Client: My target is a HicB family protein from Peribacillus deserti: MGGEQMPFYQFYALVEPREDAFFVKFPDIKSCFAEGKTRTEAVTLAEDTLGAYLSFCEDERTEIPEPSSESDIEVIQGTSLVQVQVNTDQYKGRTP

My starting nanobody, numbered sequentially like the target, is: EVQLVESGGGLVQAGGSLRLSCVASGITLSRFSNAWYRQPPGNERDWVATIILELPYYADSVKGRFTVSRDNAKNTLYLQMNSLEPEDTATYYCWDYSNDIWGQGTLVTVSS

The two are predicted to dock like this:
């Protein structure tokens, strides 16, 4: 789609190390999570799940929460914070 | 009360197939993120597959062999497992992330 209106979203994700994996969740988006064997894999998958979810929300006109600022997110021991950016236009047209 | 009940596990020879079911009550699965995890004997739970709305995601070890799906009319999550290998032997659990609810598990044993 060559659309020049590319809706962008930024949400913070929490990365929780596990024994042999990394779990990623979004404090503001309760439906999105990912897990992968490496940190990079988990975050990449989390980006994909967030983009797909938000694109679905746009198509269905479901409310998308306002992203929390870094200062509003509690980072507990053993976790880290990463900002995930998505362009929902890249997730449209995946269905017929 | 929210409850997830897995079924469909059993003993199968390598190369075989099984279909696992997870029936939910107390919630409607159609809008929640749901996942399959497995716990091999003596090991930690490993992620297998996730379905978010209608989009499936898979661990590399099962990609191309396993298919996650959901039947909203039956409020049931499925895991179709093909080309099973002995390393797929595990107790398989379904998980609803939003409510942090696990099922009791169903044992899959894959023999050589």
């Amino acid at each position: 789609m060559g659309g020049e209106q590319m809706p962008f979203y930024q949400f913070y994700a929490l990365v929780e190390p596990r024994e042999d994996a990394f779990f990623v969740k979004f404090p503001d988006i309760k439906s999105c999570f990912a897990e992968g064997k490496t940190r990079t894999e988990a975050v990449t998958l989390a980006e994909d799940t967030l983009g797909a979810y938000l694109s679905f929300c746009e198509d269905e006109r479901t409310e998308i929460p306002e992203p929390s600022s870094e200062s509003d997110i509690e980072v507990i021991q053993g976790t880290s914070l990463v900002q995930v950016q998505v362009n929902t236009d890249q997730y449209k047209g995946r269905t017929p | 009360e929210v409850q997830l009940v897995e079924s469909g596990g059993g003993l199968v020879q390598a190369g075989g197939s099984l279909r696992l079911s997870c029936v939910a009550s107390g919630i409607t699965l159609s809008r929640f993120s749901n996942a399959w995890y497995r716990q091999p004997p003596g090991n930690e739970r490993d992620w297998v597959a996730t379905i978010i709305l209608e989009l499936p995601y898979y661990a590399d070890s099962v990609k191309g062999r396993f298919t996650v799906s959901r039947d909203n009319a039956k409020n049931t999550l499925y895991l179709q497992m093909n080309s099973l290998e002995p390393e797929d032997t595990a107790t398989y659990y379904c998980w609803d992330y939003s409510n942090d609810i696990w099922g009791q598990g169903t044992l899959v044993t894959v023999s050589s």

Consultant: Every structure and change in binding here comes from computed predictions rather than measurements.

Client: Would ordering S to D at position 98 give me a better binder than I have now?

Consultant: No, a worse one is predicted. The binder's S98, in CDR3, only grazes target K30. An acid near a lysine sounds attractive, but this variant has no reliable docked structure, so the contacts cannot explain the drop. The starting design remains the parent sequence.

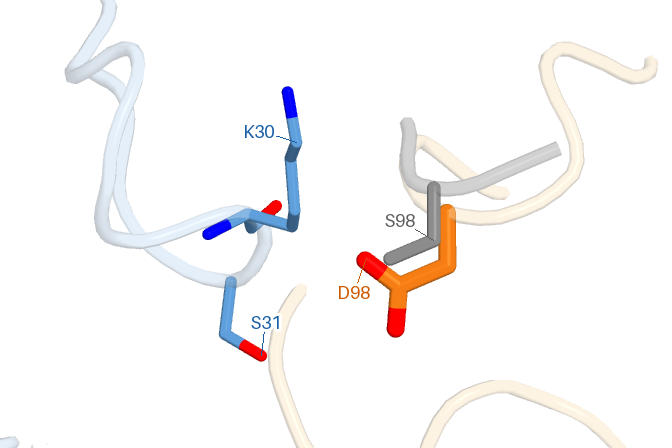
S to D at position 98, overlaid on the parent's pose near target K30 and S31, with the old side chain gray, the new one orange and the target's residues blue. Dashes in these pictures mark polar contacts in a single prediction; the text follows the consensus of the predictions, so the two can differ.

Client: Would S to L at position 33 be a gain or a loss for binding?

Consultant: A predicted loss. The binder's S33, in CDR1, hydrogen bonds to the backbone of target S31 and rests against target F33. Leucine is bulkier and has no hydroxyl to make that bond, which may be why the variant finds no convincing placement. Serine stays.

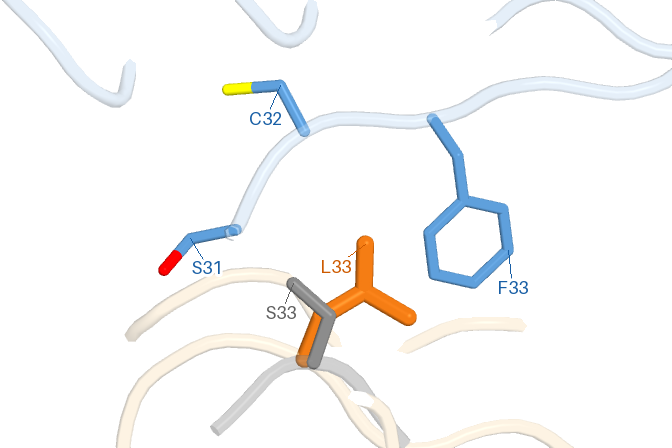
S to L at position 33, overlaid on the parent's pose beside target S31, C32 and F33.

Client: Suppose someone swaps in L to I at position 53 and Y to F at position 57. Is that an upgrade?

Consultant: Yes, a predicted upgrade, and this becomes the parent sequence. Both CDR2 residues keep their partners along a target helix: position 53 lies against target Y53 and F56, and position 57 against target L45, D48 and T49. The tyrosine's hydroxyl seems dispensable, but unchanged contacts don't explain the gain, and neither swap can take sole credit.

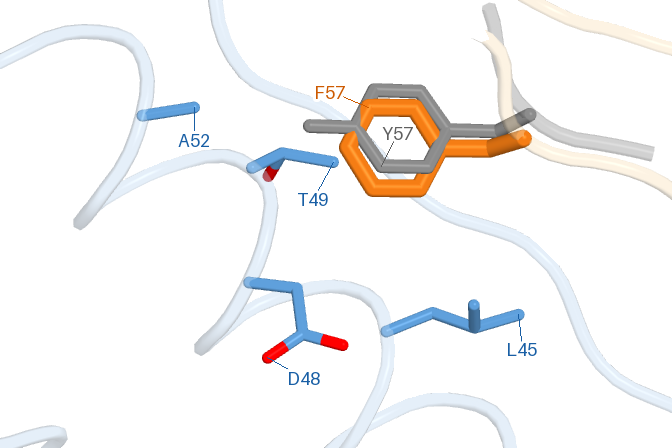
Y to F at position 57, with target L45, D48, T49 and A52.

Client: What verdict would you give S to E at position 98?

Consultant: Favourable; predicted binding goes up. Where serine brushes target K30 and S31, glutamate settles against K30, while the binder's Y97 gives up its contact with that lysine. Aspartate carries the same charge and fares worse, so glutamate's extra reach probably matters. E98 joins the parent sequence.

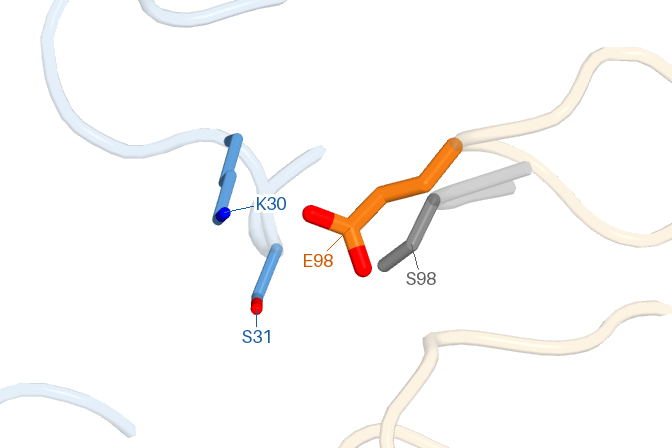
S to E at position 98, with target K30 and S31.

Client: Is binding gained or reduced with S to G at position 33, T to N at position 50 and Y to R at position 97?

Consultant: Greatly reduced in the prediction, so the parent sequence stands. The binder's N50, in CDR2, and R97, in CDR3, make new hydrogen bonds to the backbone of target F33 and K30, respectively. But glycine drops serine's bond to target S31, position 97 leaves target F23, and the binder's framework Y37 loses its bond to target E35. The new bonds apparently don't compensate, though this variant cannot apportion the blame.

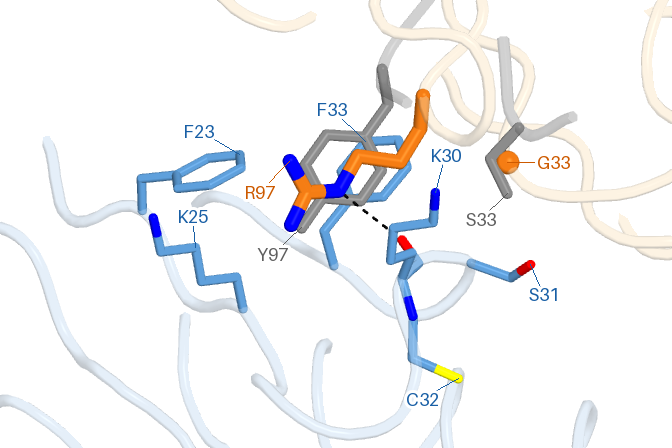
Y to R at position 97 and S to G at position 33, with target F23, K25, K30, S31, C32 and F33.

Client: Would I get a better binder by ordering L to Q at position 55, Y to K at position 97 and E to P at position 98?

Consultant: No, the prediction is far worse, with no dependable arrangement of the complex. In the parent sequence, which we keep, L55 in CDR2 touches target A52 and P96, Y97 covers target F23, S31 and F33, and E98 meets target K30. The swaps remove two greasy contact surfaces, put a positive charge near that lysine and constrain CDR3 with proline. Any of these could hurt.

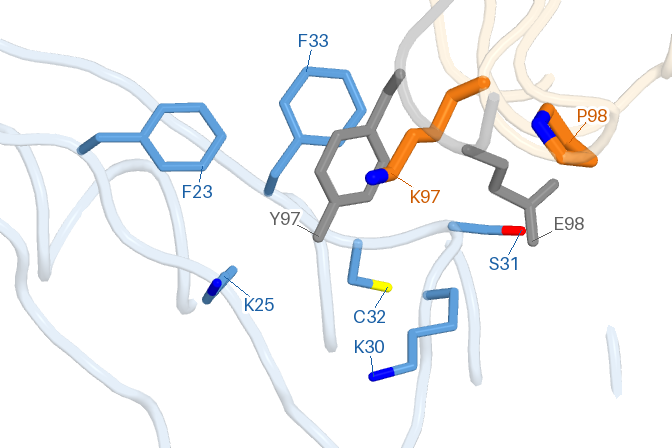
Y to K at position 97 and E to P at position 98, with target F23, K25, K30, S31, C32 and F33.

Client: Is S to Q at position 33 a gain or a loss?

Consultant: A large predicted loss, so serine remains. Glutamine can hydrogen bond, yet this variant has no trustworthy binding position. Polarity alone seems insufficient: the space beside target S31 and F33 may be too tight for a long side chain.

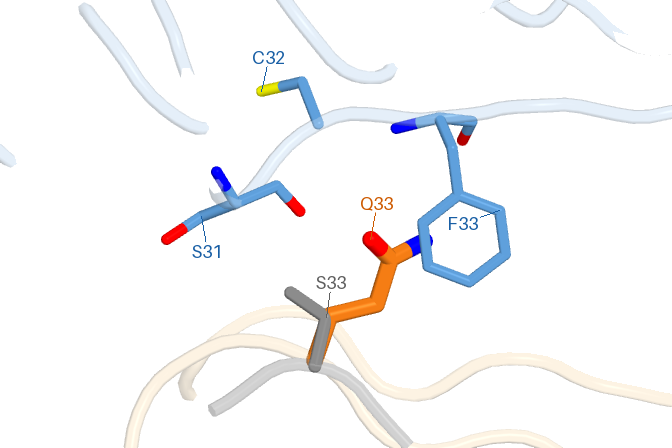
S to Q at position 33, overlaid on the parent's pose beside target S31, C32 and F33.

Client: Suppose I swap in just S to G at position 33. Would that be an upgrade?

Consultant: No, a steep predicted downgrade, and we leave it out. Glycine loses the hydrogen bond to target S31 and scarcely reaches target F33, while the binder's F57 comes away from target L45. So smallness is not enough either. The site appears to need both serine's size and its hydroxyl.

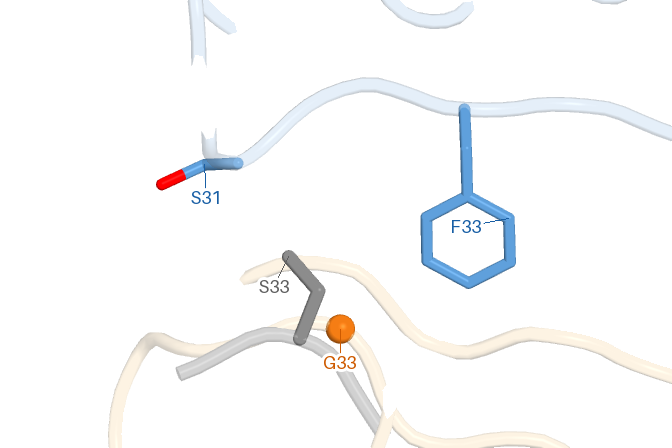
S to G at position 33, with target S31 and F33.

Client: What is your verdict on Y to R at position 97 by itself?

Consultant: Very unfavourable; predicted binding falls sharply. Arginine touches target K30 and F33 but abandons target F23. The binder's E98 gains a backbone hydrogen bond to target K30, yet its Y37 and F57 lose packing against target E35 and L45. A flexible, charged chain is probably a poor substitute for a broad ring against two phenylalanines. Y97 stays.

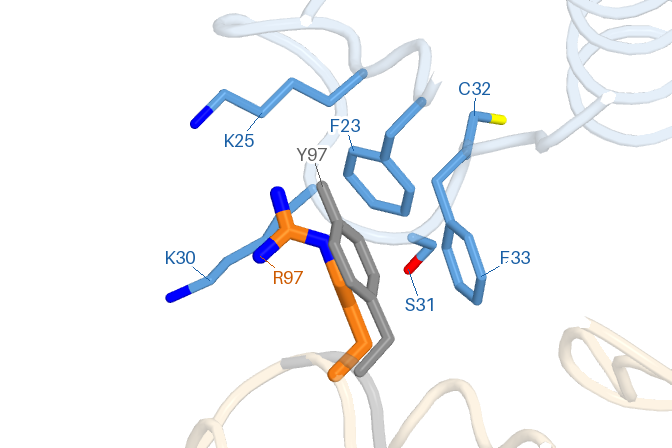
Y to R at position 97, with target F23, K25, K30, S31, C32 and F33.

Client: Is binding gained or reduced with T to E at position 50, I to L at position 53 and P to K at position 56?

Consultant: The prediction is heavily reduced, with no clear docking, so none of these CDR2 swaps is kept. In the parent sequence, T50 sits against target F33, I53 meets target Y53 and F56, and P56 skims target P96. Leucine merely restores the starting residue. I suspect the charge placed against target F33, or the loss of proline's rigidity, but neither is isolated.

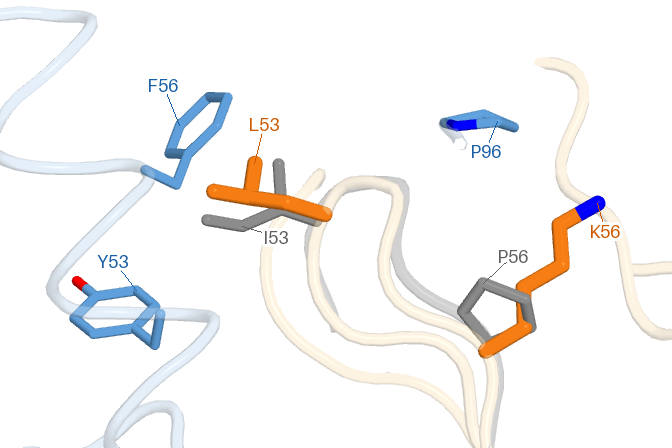
I to L at position 53 and P to K at position 56, overlaid on the parent's pose near target Y53, F56 and P96.

Client: Would ordering W to L at position 95 and Y to L at position 97 improve my binder?

Consultant: No, it is predicted to be much worse, and its placement is uncertain. Both of these CDR3 rings press against target F23 and F33. Leucines are hydrophobic too, but smaller and not flat, so the patch seems to want aromatic surface from at least one of these positions. The parent sequence keeps both rings.

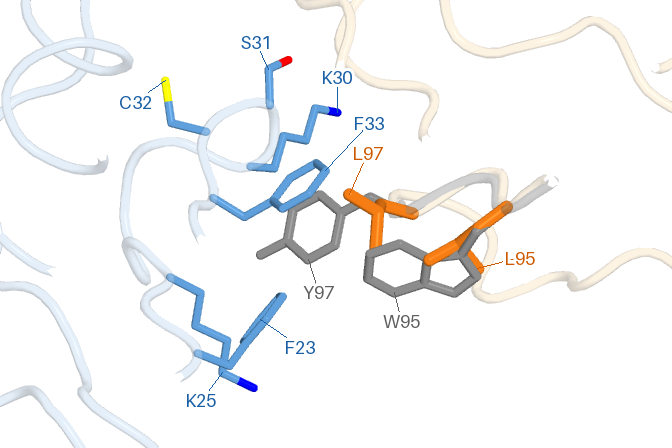
Y to L at position 97 and W to L at position 95, overlaid on the parent's pose near target F23, K25, K30, S31, C32 and F33.

Client: Would F to H at position 57 be a gain or a loss?

Consultant: A predicted gain, and H57 enters the parent sequence. Histidine keeps the contacts with target L45 and D48 and lets go of T49. A compact polar ring plausibly suits a spot shared by a leucine and an acid. CDR1 also engages more, with the binder's R31 reaching target F56 and its F32 reaching target S31 and Y53, although its I53 leaves Y53.

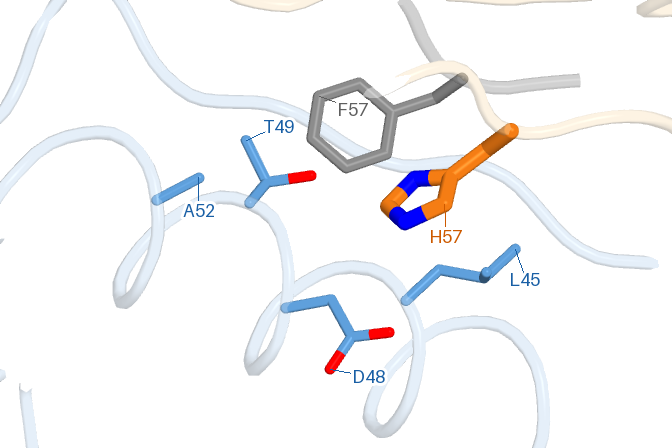
F to H at position 57, with target L45, D48, T49 and A52.

Client: Suppose we swap in R to K at position 31, I to L at position 53 and E to G at position 54. Is that an upgrade?

Consultant: No, a major predicted downgrade with no credible bound structure, so the parent sequence holds. The binder's R31 and I53 both lean on target F56, while its E54, in CDR2, has no consistent partner. Two swaps are conservative and the third lies off the contact surface, so the contacts don't account for this.

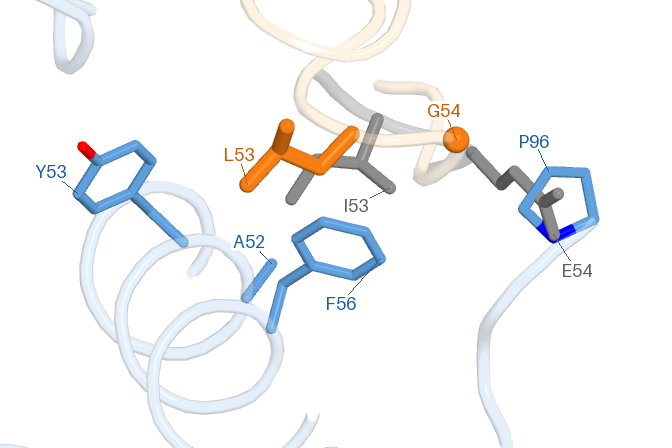
I to L at position 53 and E to G at position 54, with target A52, Y53, F56 and P96.

Client: What verdict do S to G at position 33 and Y to N at position 97 get?

Consultant: Strongly unfavourable; predicted binding goes down, and both are set aside. Asparagine hydrogen bonds to the backbone of target K30 and touches target F33, but loses tyrosine's packing on target F23, S31 and C32. The binder's position 33 and E98 both lose their bonds to target S31. Glycine alone is costly in an earlier parent, so asparagine's share is unclear.

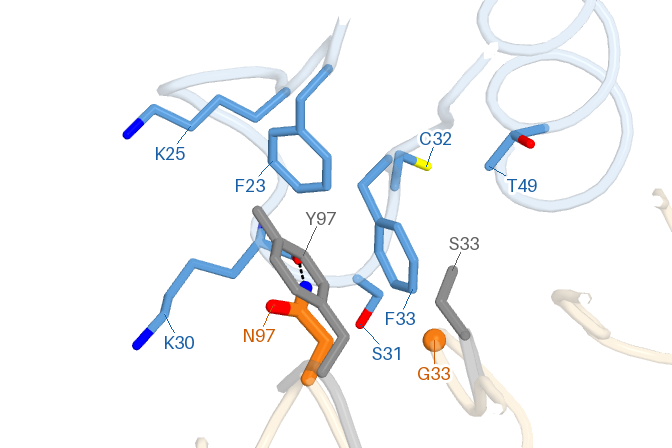
Y to N at position 97 and S to G at position 33, with target F23, K25, K30, S31, C32, F33 and T49.

Client: With H57 in place, is binding gained or reduced by S to G at position 33 alone?

Consultant: Sharply reduced, as predicted here, so serine stays. The binder's I52 picks up target F33, but glycine hardly touches that ring, and the hydrogen bonds from positions 33 and 98 to target S31 disappear. Serine may help hold this target loop where CDR3 can also reach it.

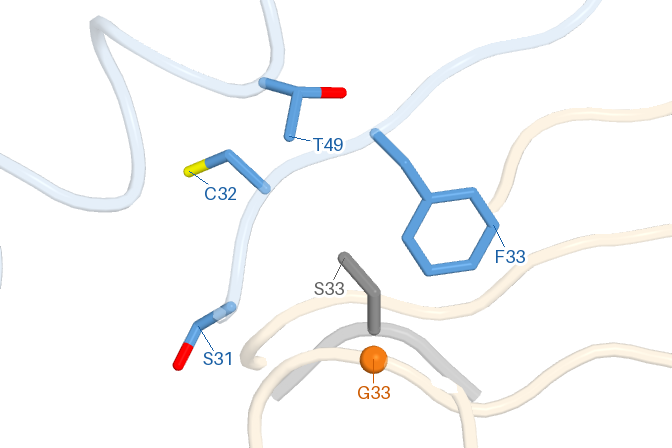
S to G at position 33, with target S31, C32, F33 and T49.

Client: Would ordering I to L at position 53, E to G at position 54 and P to A at position 56 give me a better binder?

Consultant: No, a roughly equivalent one is predicted, so the parent sequence is unchanged. Leucine keeps target F56 and adds target T95, glycine grazes target P96, and alanine, like the proline here, has no lasting contact. The binder's L55 loses target A52. These small changes may cancel, and they show that L53 and G54 can be tolerated together.

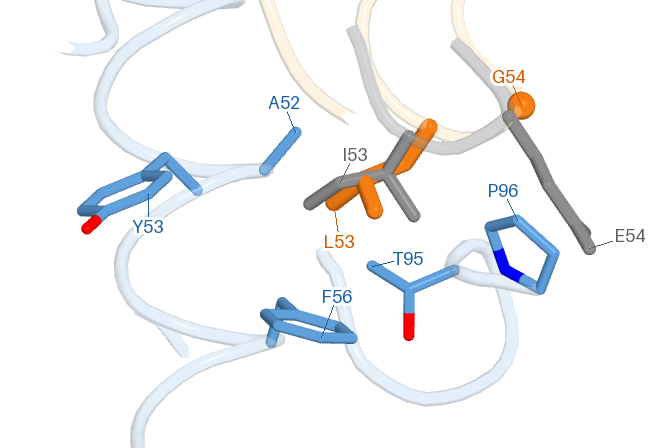
I to L at position 53 and E to G at position 54, with target A52, Y53, F56, T95 and P96.

Client: Would R to K at position 31, N to L at position 34 and I to L at position 53 be a gain or a loss?

Consultant: A predicted gain, and all three go into the parent sequence. The binder's K31 and L53 still meet target F56, and position 34, in CDR1, has no steady target contact before or after. Nearby, the binder's S33 adds a backbone-to-backbone hydrogen bond with target S31, its E98 packs against S31, and its Y97 trades target F23 for K30, while its L55 leaves target A52. K31 and L53 fare badly alongside G54, so context matters. L34 might reposition CDR1, but no variant tests it alone.

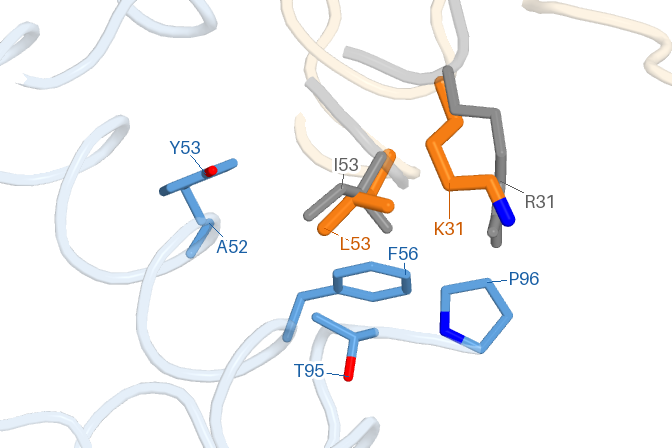
I to L at position 53 and R to K at position 31, with target A52, Y53, F56, T95 and P96.

Client: Suppose someone swaps in F to Y at position 32 and Y to H at position 97. Would that be an upgrade?

Consultant: No, a large predicted downgrade, without a reliable docked structure, so neither is kept. The binder's F32, in CDR1, nestles against target S31, Y53 and F56, and its Y97 spans the target loop from K30 to F33. An added hydroxyl may crowd the first site, or a smaller ring may underfill the second.

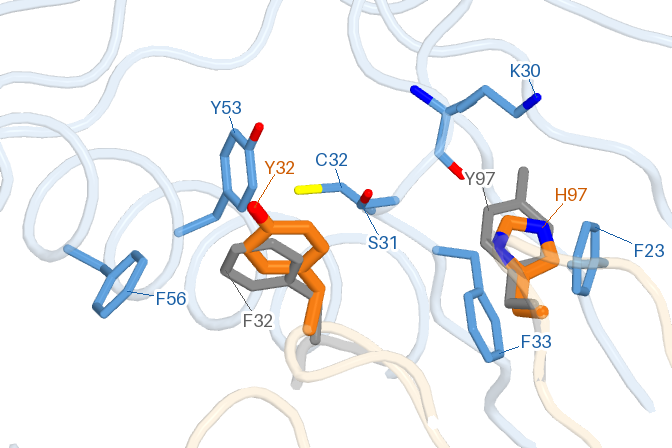
Y to H at position 97 and F to Y at position 32, with target F23, K30, S31, C32, F33, Y53 and F56.

Client: Which design comes out best overall?

Consultant: The current parent sequence, predicted to bind far better than the start, with a confidently modelled interface. It carries K31, L34, H57 and E98, with position 53 back at leucine: EVQLVESGGGLVQAGGSLRLSCVASGITLSKFSLAWYRQPPGNERDWVATIILELPHYADSVKGRFTVSRDNAKNTLYLQMNSLEPEDTATYYCWDYENDIWGQGTLVTVSS

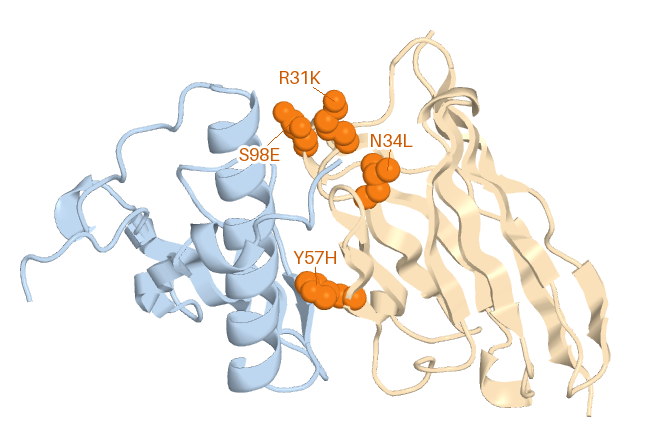
The final complex, with the target pale blue, the binder pale orange and the side chains that differ from the start as orange spheres.

Client: What does this target want from a binder?

Consultant: The predictions favor a close fit around the target's K30 to F33 loop and neighbouring F23. There the binder does best with serine at 33 for hydrogen bonding to the backbone, the large rings of W95 and Y97 for packing, and glutamate at 98, which reaches target K30 and bonds to target S31. The binder's A35 and T50 complete the cover of target F33, and its Y37 bonds to target E35.

Along the target helix, they favor histidine at 57, which hydrogen bonds to target D48 in the final model. The binder's hydrophobic F32, I52 and L53, together with K31, cover target T49, Y53 and F56, though those preferences are less directly tested.

The predictions argue against glycine or larger residues at 33, aspartate at 98 and arginine at 97. Every variant that replaces Y97 fares far worse, even when it gains a hydrogen bond.